# Nanobody design against a FeoA-like domain

The starting design was a 126-residue nanobody, modelled against a ferrous iron transporter FeoA-like domain-containing protein from Eggerthellaceae.

Target sequence: MGDEVMVLSEVKKNGVYHVKHLDGSDDLNRHLENLGFVPGESVTVVSRIAGNVIVNVKGSRVALSSELARNIVI

Starting nanobody: QVQLVESGGGLVQAGGSLRLSCAASGRIFSLLALGWFRQAQGKEREFVATISPIDGSTYYTNSVKGRFTISRDDATNTVYLQMNSLKPEDTAIYYCAAWLFVNLDHPYSSSDAHYWGQGTQVTVSS

Predicted complex (target, then binder):
């Protein structure tokens, strides 16, 4: 059993989190990095429903599906 | 890595109906939204319809409201556009588009779309 990993789709509270790394394919990670999901970047979770999130990142308000958000390790 | 494949276009008389399909293939974890654009000869590509993967809410450009219906089948990652009461003005190449994420300041903009299909021709004769 490895260390516990938390992904953005699993957060239980709104608030500020920080990106550790991305777990997606290279193509998916590049799209996320271009949006601002890079190690150390702060991500503010504004709203959550069933693992889907609305976040502020790099000054943009963005809706992410749970399937996309599970690739963002915090 | 994602392919979008449209089908269902063709020639139809005014007042008729067509159903377009767009199937997503390849490795895709989720689509935040799937939608349709169209481009008539000599015109810019324009938004037609979108459907949210989160709550299923739909949005249509005004010229198609009440005539077109977008729907999705999440089991097959397929989006449909049911086009009823077709008019010659609906003649265009119809493109499927997908957004991995939606920037809420300019949602469903064509410049933000991450994947596009090759297009399917719809021709409505008078």
């Amino acid at each position: 059993m490895g260390d516990e990993v938390m992904v953005l789709s699993e957060v239980k509270k709104n608030g500020v989190y920080h990106v550790k790394h991305l777990d997606g394919s290279d193509d998916l990670n590049r799209h996320l990095e271009n949006l601002g999901f890079v190690p150390g970047e702060s991500v503010t979770v504004v709203s959550r429903i069933a693992g889907n999130v609305i976040v502020n990142v790099k000054g943009s308000r963005v809706a992410l599906s749970s399937e996309l958000a599970r690739n963002i390790v915090i | 890595q994602v392919q979008l494949v449209e089908s269902g276009g063709g020639l139809v008389q005014a007042g008729g109906s067509l159903r377009l399909s767009c199937a997503a293939s390849g490795r895709i974890f989720s689509l935040l939204a799937l939608g349709w654009f169209r481009q008539a000869q000599g015109k810019e590509r324009e938004f037609v319809a979108t459907i949210s993967p989160i709550d299923g809410s739909t949005y249509y450009t005004n010229s198609v409201k009440g005539r077109f219906t977008i729907s999705r089948d999440d089991a097959t990652n397929t989006v449909y556009l049911q086009m009823n009461s077709l008019k010659p003005e609906d003649t265009a190449i119809y493109y499927c588009a997908a957004w991995l994420f939606v920037n809420l300041d300019h949602p469903y903009s064509s410049s933000d779309a991450h994947y596009w299909g090759q297009g399917t021709q719809v021709t409505v004769s008078s």

Residues are numbered sequentially along each chain, not by an antibody scheme. The nanobody sat on the target mainly through CDR3. Its L100 lay against target helix residues L28 and H31, while F101 reached among H31, L35, V62, L64 and L68. Binder V102 and L104 made backbone hydrogen bonds with A63 and R61 of a target strand, and the L104 side chain rested on target I54, R61 and A63. Binder H114 met target H31, Y115 hydrogen-bonded to target D27, and the binder's own I54, in CDR2, touched target N52.

All structures and binding outcomes here were computed, and no affinity was measured. Each variant was built on and compared with the working design, the best one up to that point. All mutations are in the binder.

1. L104I/Y115R was predicted to be severely damaging. The variant had no reliable pose, so its contacts could not be read. Isoleucine moved a branch next to the backbone that had paired with target R61, and arginine replaced the aromatic side chain bonded to target D27. Either could have been responsible, and the starting design was kept.

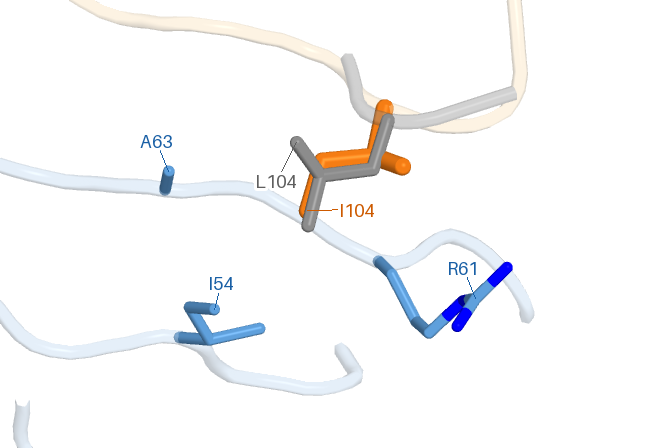
L104I is shown with target I54, R61 and A63, with the old side chain in gray, the new one in orange and the target residues in blue. Throughout, dashed lines are the polar contacts of just the one model drawn; the text counts only contacts that most of the models share.

2. With L100Y/F101Q, predicted affinity was much lower, and the binder could not be placed with confidence. Both original CDR3 residues had sat in the largely hydrophobic patch around target L28, H31, L35 and L68. Glutamine is probably a poor substitute for a phenyl ring there, and tyrosine may have been too bulky at 100. Both mutations were discarded.

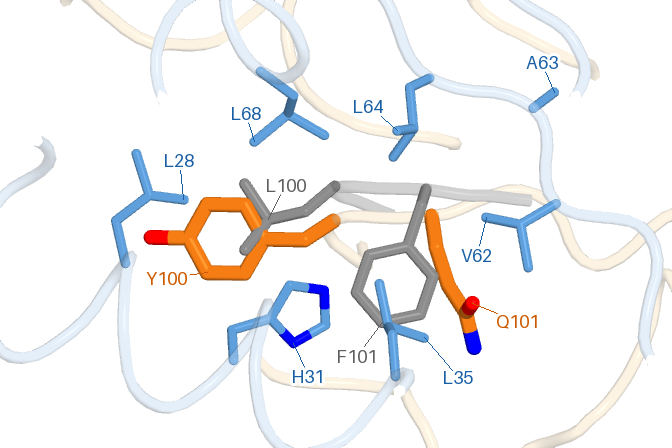
L100Y and F101Q are shown with target L28, H31, L35, V62, A63, L64 and L68.

3. I54S/H114N was favored by the calculation and became the working design. In CDR2, serine gave up the contact with target N52. At the end of CDR3, N114 stayed against target H31 and added a hydrogen bond to it. Binder Y115 also gained contact with H31, and Q1 with target D27. A better fit along this helix is a plausible explanation, although neither mutation was tested alone.

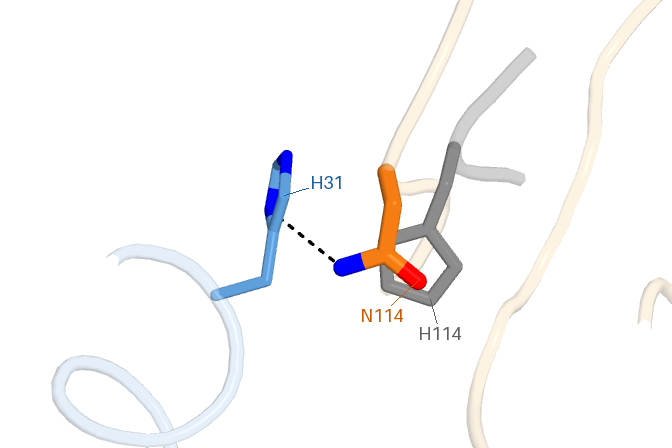
H114N is shown beside target H31.

4. L32I/V102L was predicted to be advantageous, and both mutations were carried forward. Binder L32 in CDR1 had made no consistent contact, whereas I32 lay against target N52, A63 and L64. L102 kept the backbone bond to A63, and the backbone of binder S30 gained one to target S65. Closer engagement of the strand apparently outweighed the contacts lost between binder L31 and target E67, F101 and target L64, and Y115 and target H31.

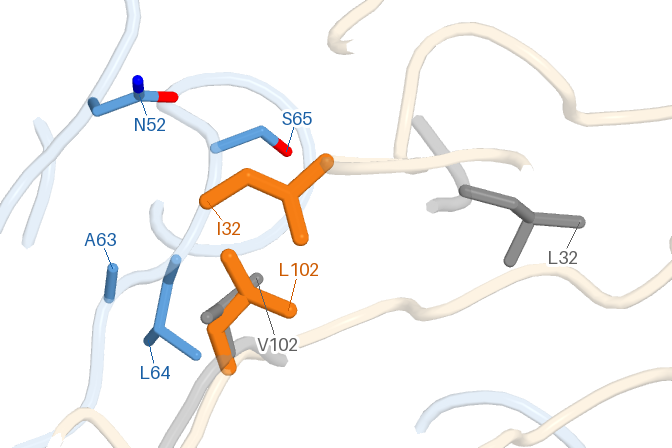
L32I and V102L are shown with target N52, A63, L64 and S65.

5. The calculation strongly disfavored L100I/L102A, which was dropped. Binder L100 had been touching target L28, H31 and L68, and L102 had been paired through its backbone with A63. No dependable pose emerged to show what changed. Isoleucine may have fitted poorly between the helices, or alanine, which is less inclined to form strands, may have loosened the pairing.

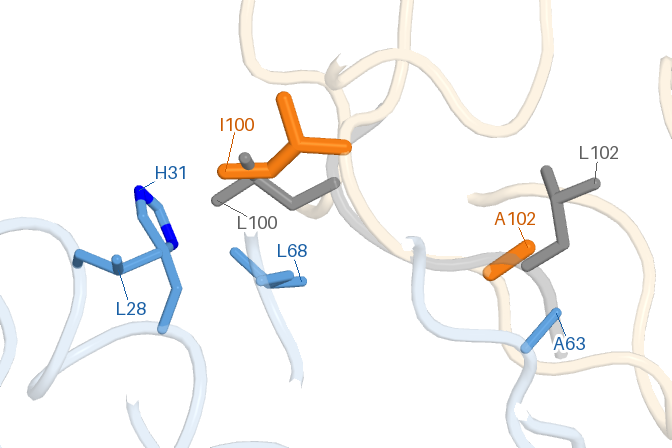
L100I and L102A are shown with target L28, H31, A63 and L68.

6. L31I/N103P was expected to hurt badly and was not kept. Binder L31 had only grazed target S65, and N103 had only brushed S60 and R61, so the old side-chain contacts do not explain why the pose became uncertain. However, 103 lies between the CDR3 residues paired with the target strand, where proline's ring could have distorted the backbone.

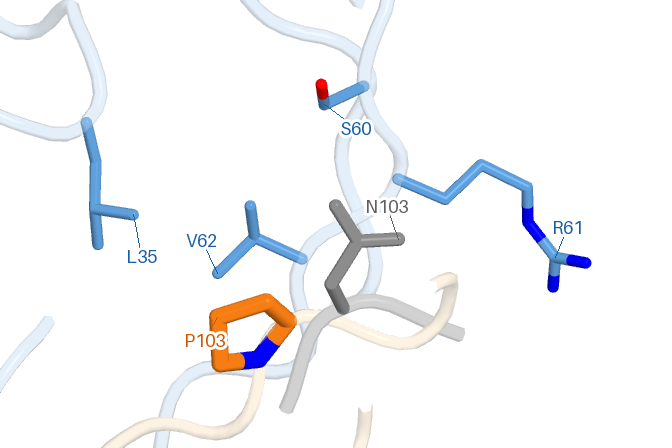
N103P is shown with target L35, S60, R61 and V62.

7. Predicted affinity was lower for S30P/L104I, and the working design stood. P30 touched target E67 but lost serine's contact with L68 and its backbone bond to S65, consistent with proline lacking an amide hydrogen. I104 kept the bond to target R61 and the packing on I54 and R61, exchanging A63 for V62. Target L28 gained binder F29 as a neighbor but lost L100. The missing S65 bond was a plausible cost, though I104 may have contributed.

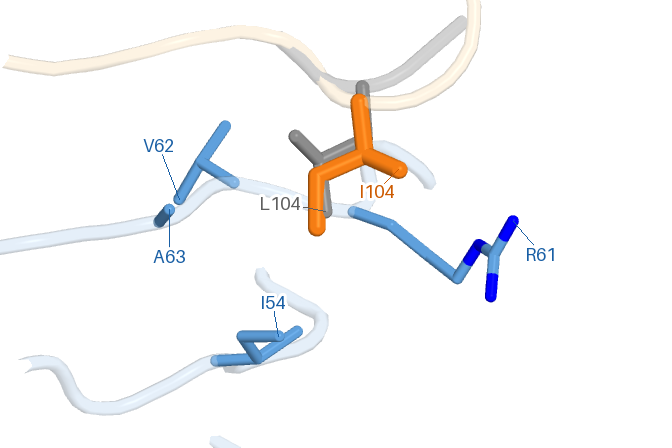
L104I is shown with target I54, R61, V62 and A63.

8. S30I/L31F raised predicted affinity and gave the new working design. I30 kept the backbone bond to target S65 and spread across L28, E67 and L68, giving the target's leucines a nonpolar partner. F31, like the leucine before it, only skimmed S65. Binder R27 gained a salt bridge with target E67, and F29 a backbone bond to S65, while F101 gained contact with target H31 and lost V62. The contacts point toward I30, but F31 may have helped shape CDR1.

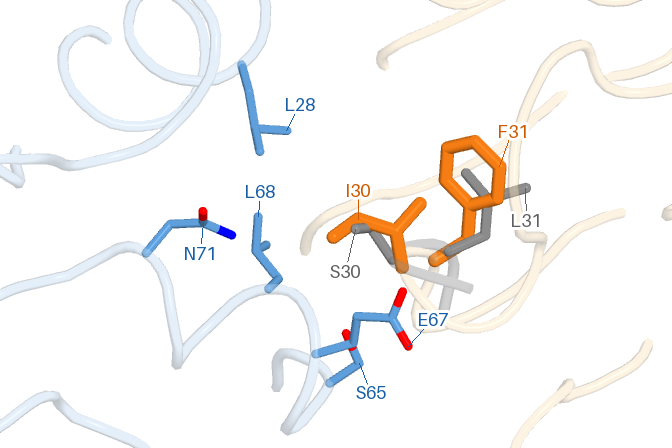
S30I and L31F are shown with target L28, S65, E67, L68 and N71.

9. L104Y/Y115R was predicted to be highly damaging and was set aside. Y104 preserved leucine's contacts and added target A63. R115 formed a salt bridge with target D27 but lost tyrosine's packing against D27 and H31. Binder L100 and F101 both left target L68, and F101 also left target L32. The exposed charge pair apparently could not make up for the poorer packing.

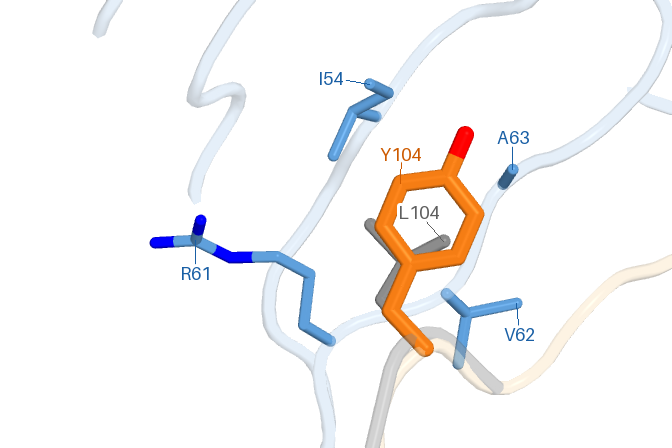
L104Y is shown with target I54, R61, V62 and A63.

10. For I30V/Y115R, predicted affinity fell sharply, so neither mutation was retained. V30 reproduced the contacts of isoleucine, while R115 again traded the aromatic packing on target D27 and H31 for a salt bridge with D27. Binder F101 gained target V62 but lost target L32, and L104 gained A63. With so little altered at 30, the loss of tyrosine was the likelier cause.

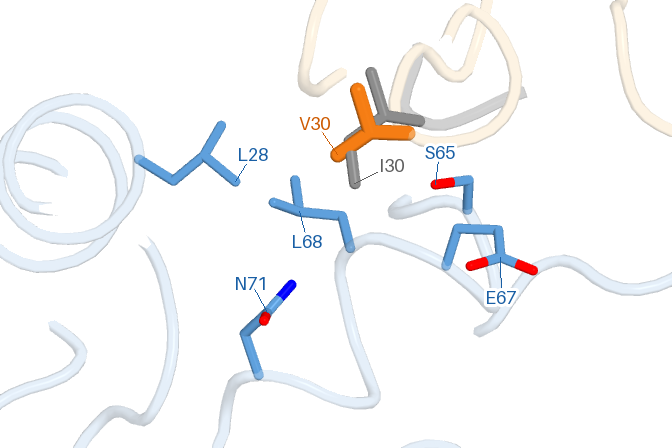
I30V is shown with target L28, S65, E67, L68 and N71.

11. I30S/N103P was heavily disfavored by the calculation, yielded no trustworthy pose and was discarded. Serine removed the nonpolar side chain that had covered target L28, E67 and L68, but earlier working designs had docked with serine here. That cast more suspicion on proline at 103, where asparagine had lain lightly along target S60, R61 and V62.

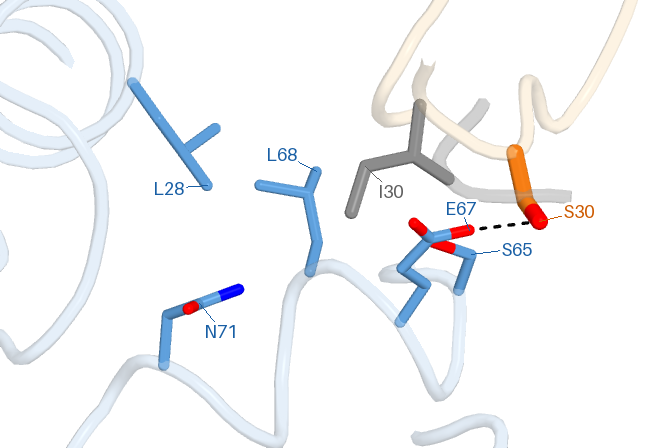
I30S is shown with target L28, S65, E67, L68 and N71.

12. I32T/L104H was expected to hurt considerably, and the working design remained. Both mutations put polar groups where aliphatic side chains had covered the target strands, I32 at N52, A63 and L64, and L104 at target I54 and R61. Reduced hydrophobic contact is a reasonable inference, but the pose was too uncertain to confirm it.

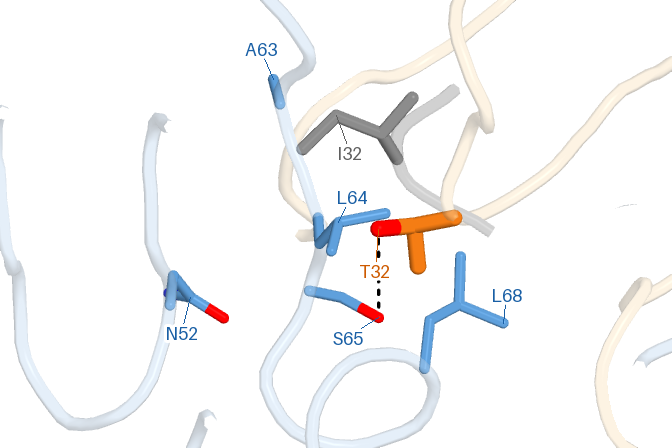
I32T is shown with target N52, A63, L64, S65 and L68.

13. F29Y/S54D was predicted to be tolerated, with no clear gain, and was not carried forward. Y29 kept the bond to target S65, which runs through the backbone and need not depend on the ring's substituents. Binder D54, like serine, made only glancing contact with target A50 and N52, now including G51. Neither side chain appeared to carry much of the interface.

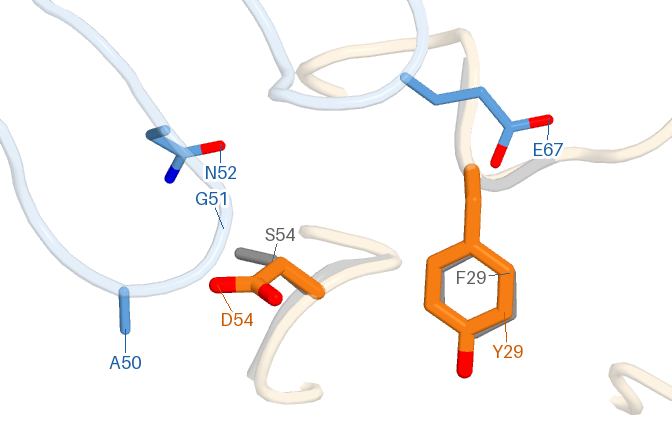
F29Y and S54D are shown with target A50, G51, N52 and E67.

14. Predicted affinity was far lower with I32L/L102P, which had no credible placement and was dropped. Proline removed the amide hydrogen at a CDR3 position whose backbone had bonded to target A63. Leucine at 32 reversed the mutation that had accompanied CDR1's packing on target N52, A63 and L64. The pair may therefore have disturbed the strand contacts of both loops.

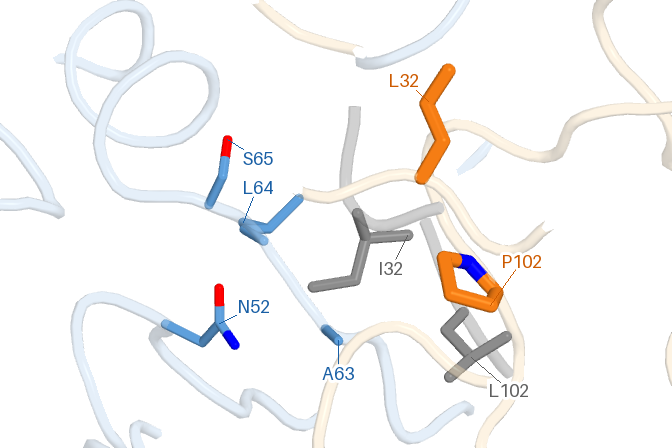
I32L and L102P are shown with target N52, A63, L64 and S65.

15. The calculation went strongly against F31Q/Y115I, and it was not adopted. No convincing pose was found. Isoleucine could supply neither tyrosine's hydrogen bond to target D27 nor a flat ring against H31. Binder F31 had scarcely touched target S65, so any cost of glutamine may have come through the shape of CDR1.

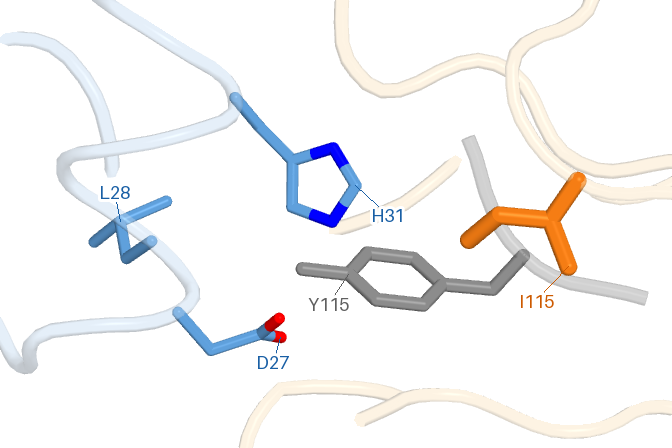
Y115I is shown with target D27, L28 and H31.

16. R27T/I30V left predicted affinity about the same, and the working design was kept. T27 lost the salt bridge with target E67. V30 also let go of E67 but held its packing on L28 and L68 and its backbone bond to S65. This suggested that E67 contributed little, and it strengthened the case against Y115R in variant 10.

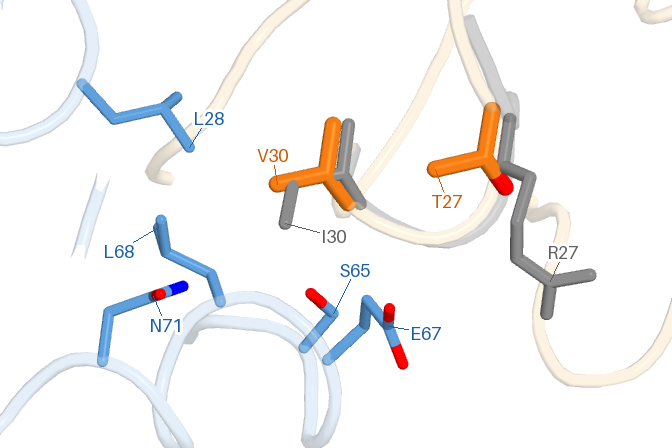
R27T and I30V are shown with target L28, S65, E67, L68 and N71.

17. I32L/N103L was predicted to be very damaging, lacked a reliable pose and was discarded. Leucine at 32 may again have undone the fit against target N52, A63 and L64, although the starting design had docked with it. Binder N103 had only lightly touched target S60, R61 and V62, so its role may have been to support the CDR3 conformation.

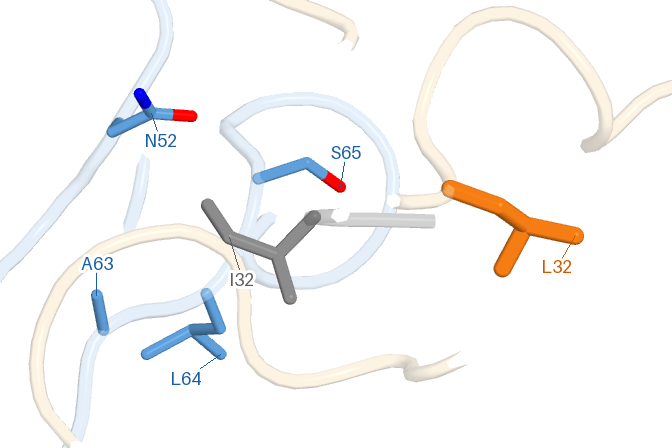
I32L is shown with target N52, A63, L64 and S65, with the variant laid onto the earlier design's pose.

The best design overall was variant 8, which carried S30I/L31F/L32I/I54S/V102L/H114N. Its predicted affinity was much higher than that of the start, and its interface was modelled with confidence.

Final nanobody: QVQLVESGGGLVQAGGSLRLSCAASGRIFIFIALGWFRQAQGKEREFVATISPSDGSTYYTNSVKGRFTISRDDATNTVYLQMNSLKPEDTAIYYCAAWLFLNLDHPYSSSDANYWGQGTQVTVSS

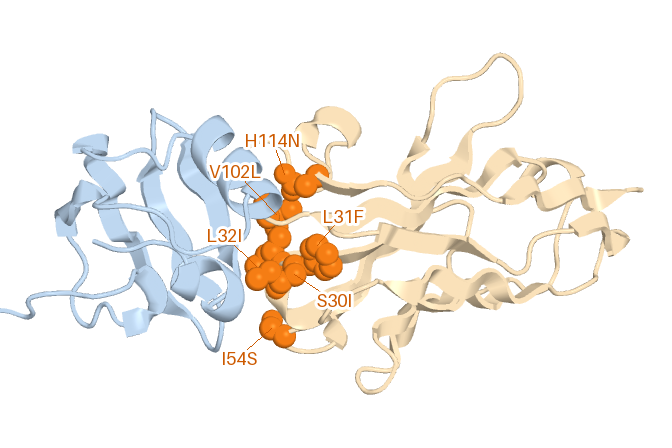
The whole final complex is shown with the target in pale blue, the binder in pale orange and the side chains that differ from the start as orange spheres.

The predictions favored a binder that covered the target's hydrophobic helix surfaces while pairing with the neighboring strand. Because mutations came in pairs, the preferences at single positions are inferences. Binder L100, F101 and a branched aliphatic residue at 30, isoleucine or valine, suited the patch formed by target L28, H31, L32, L35 and L68. Along the strands, the favored arrangement had backbone bonds from binder 29 and 30 to target S65, 102 to A63 and 104 to R61, with I32 and L104 supplying nonpolar cover. Target D27 and H31 were best served by Y115 and N114, which combined hydrogen bonding with packing.

The calculation disfavored every variant with proline at binder 30, 102 or 103, and every one that replaced L100, F101, N103, L104, Y115 or, once installed, I32. Salt bridges offered little, since the one to target E67 appeared dispensable and the one to D27 did not compensate for losing tyrosine. Binder 27, 29 and 54 appeared to leave the most room for variation.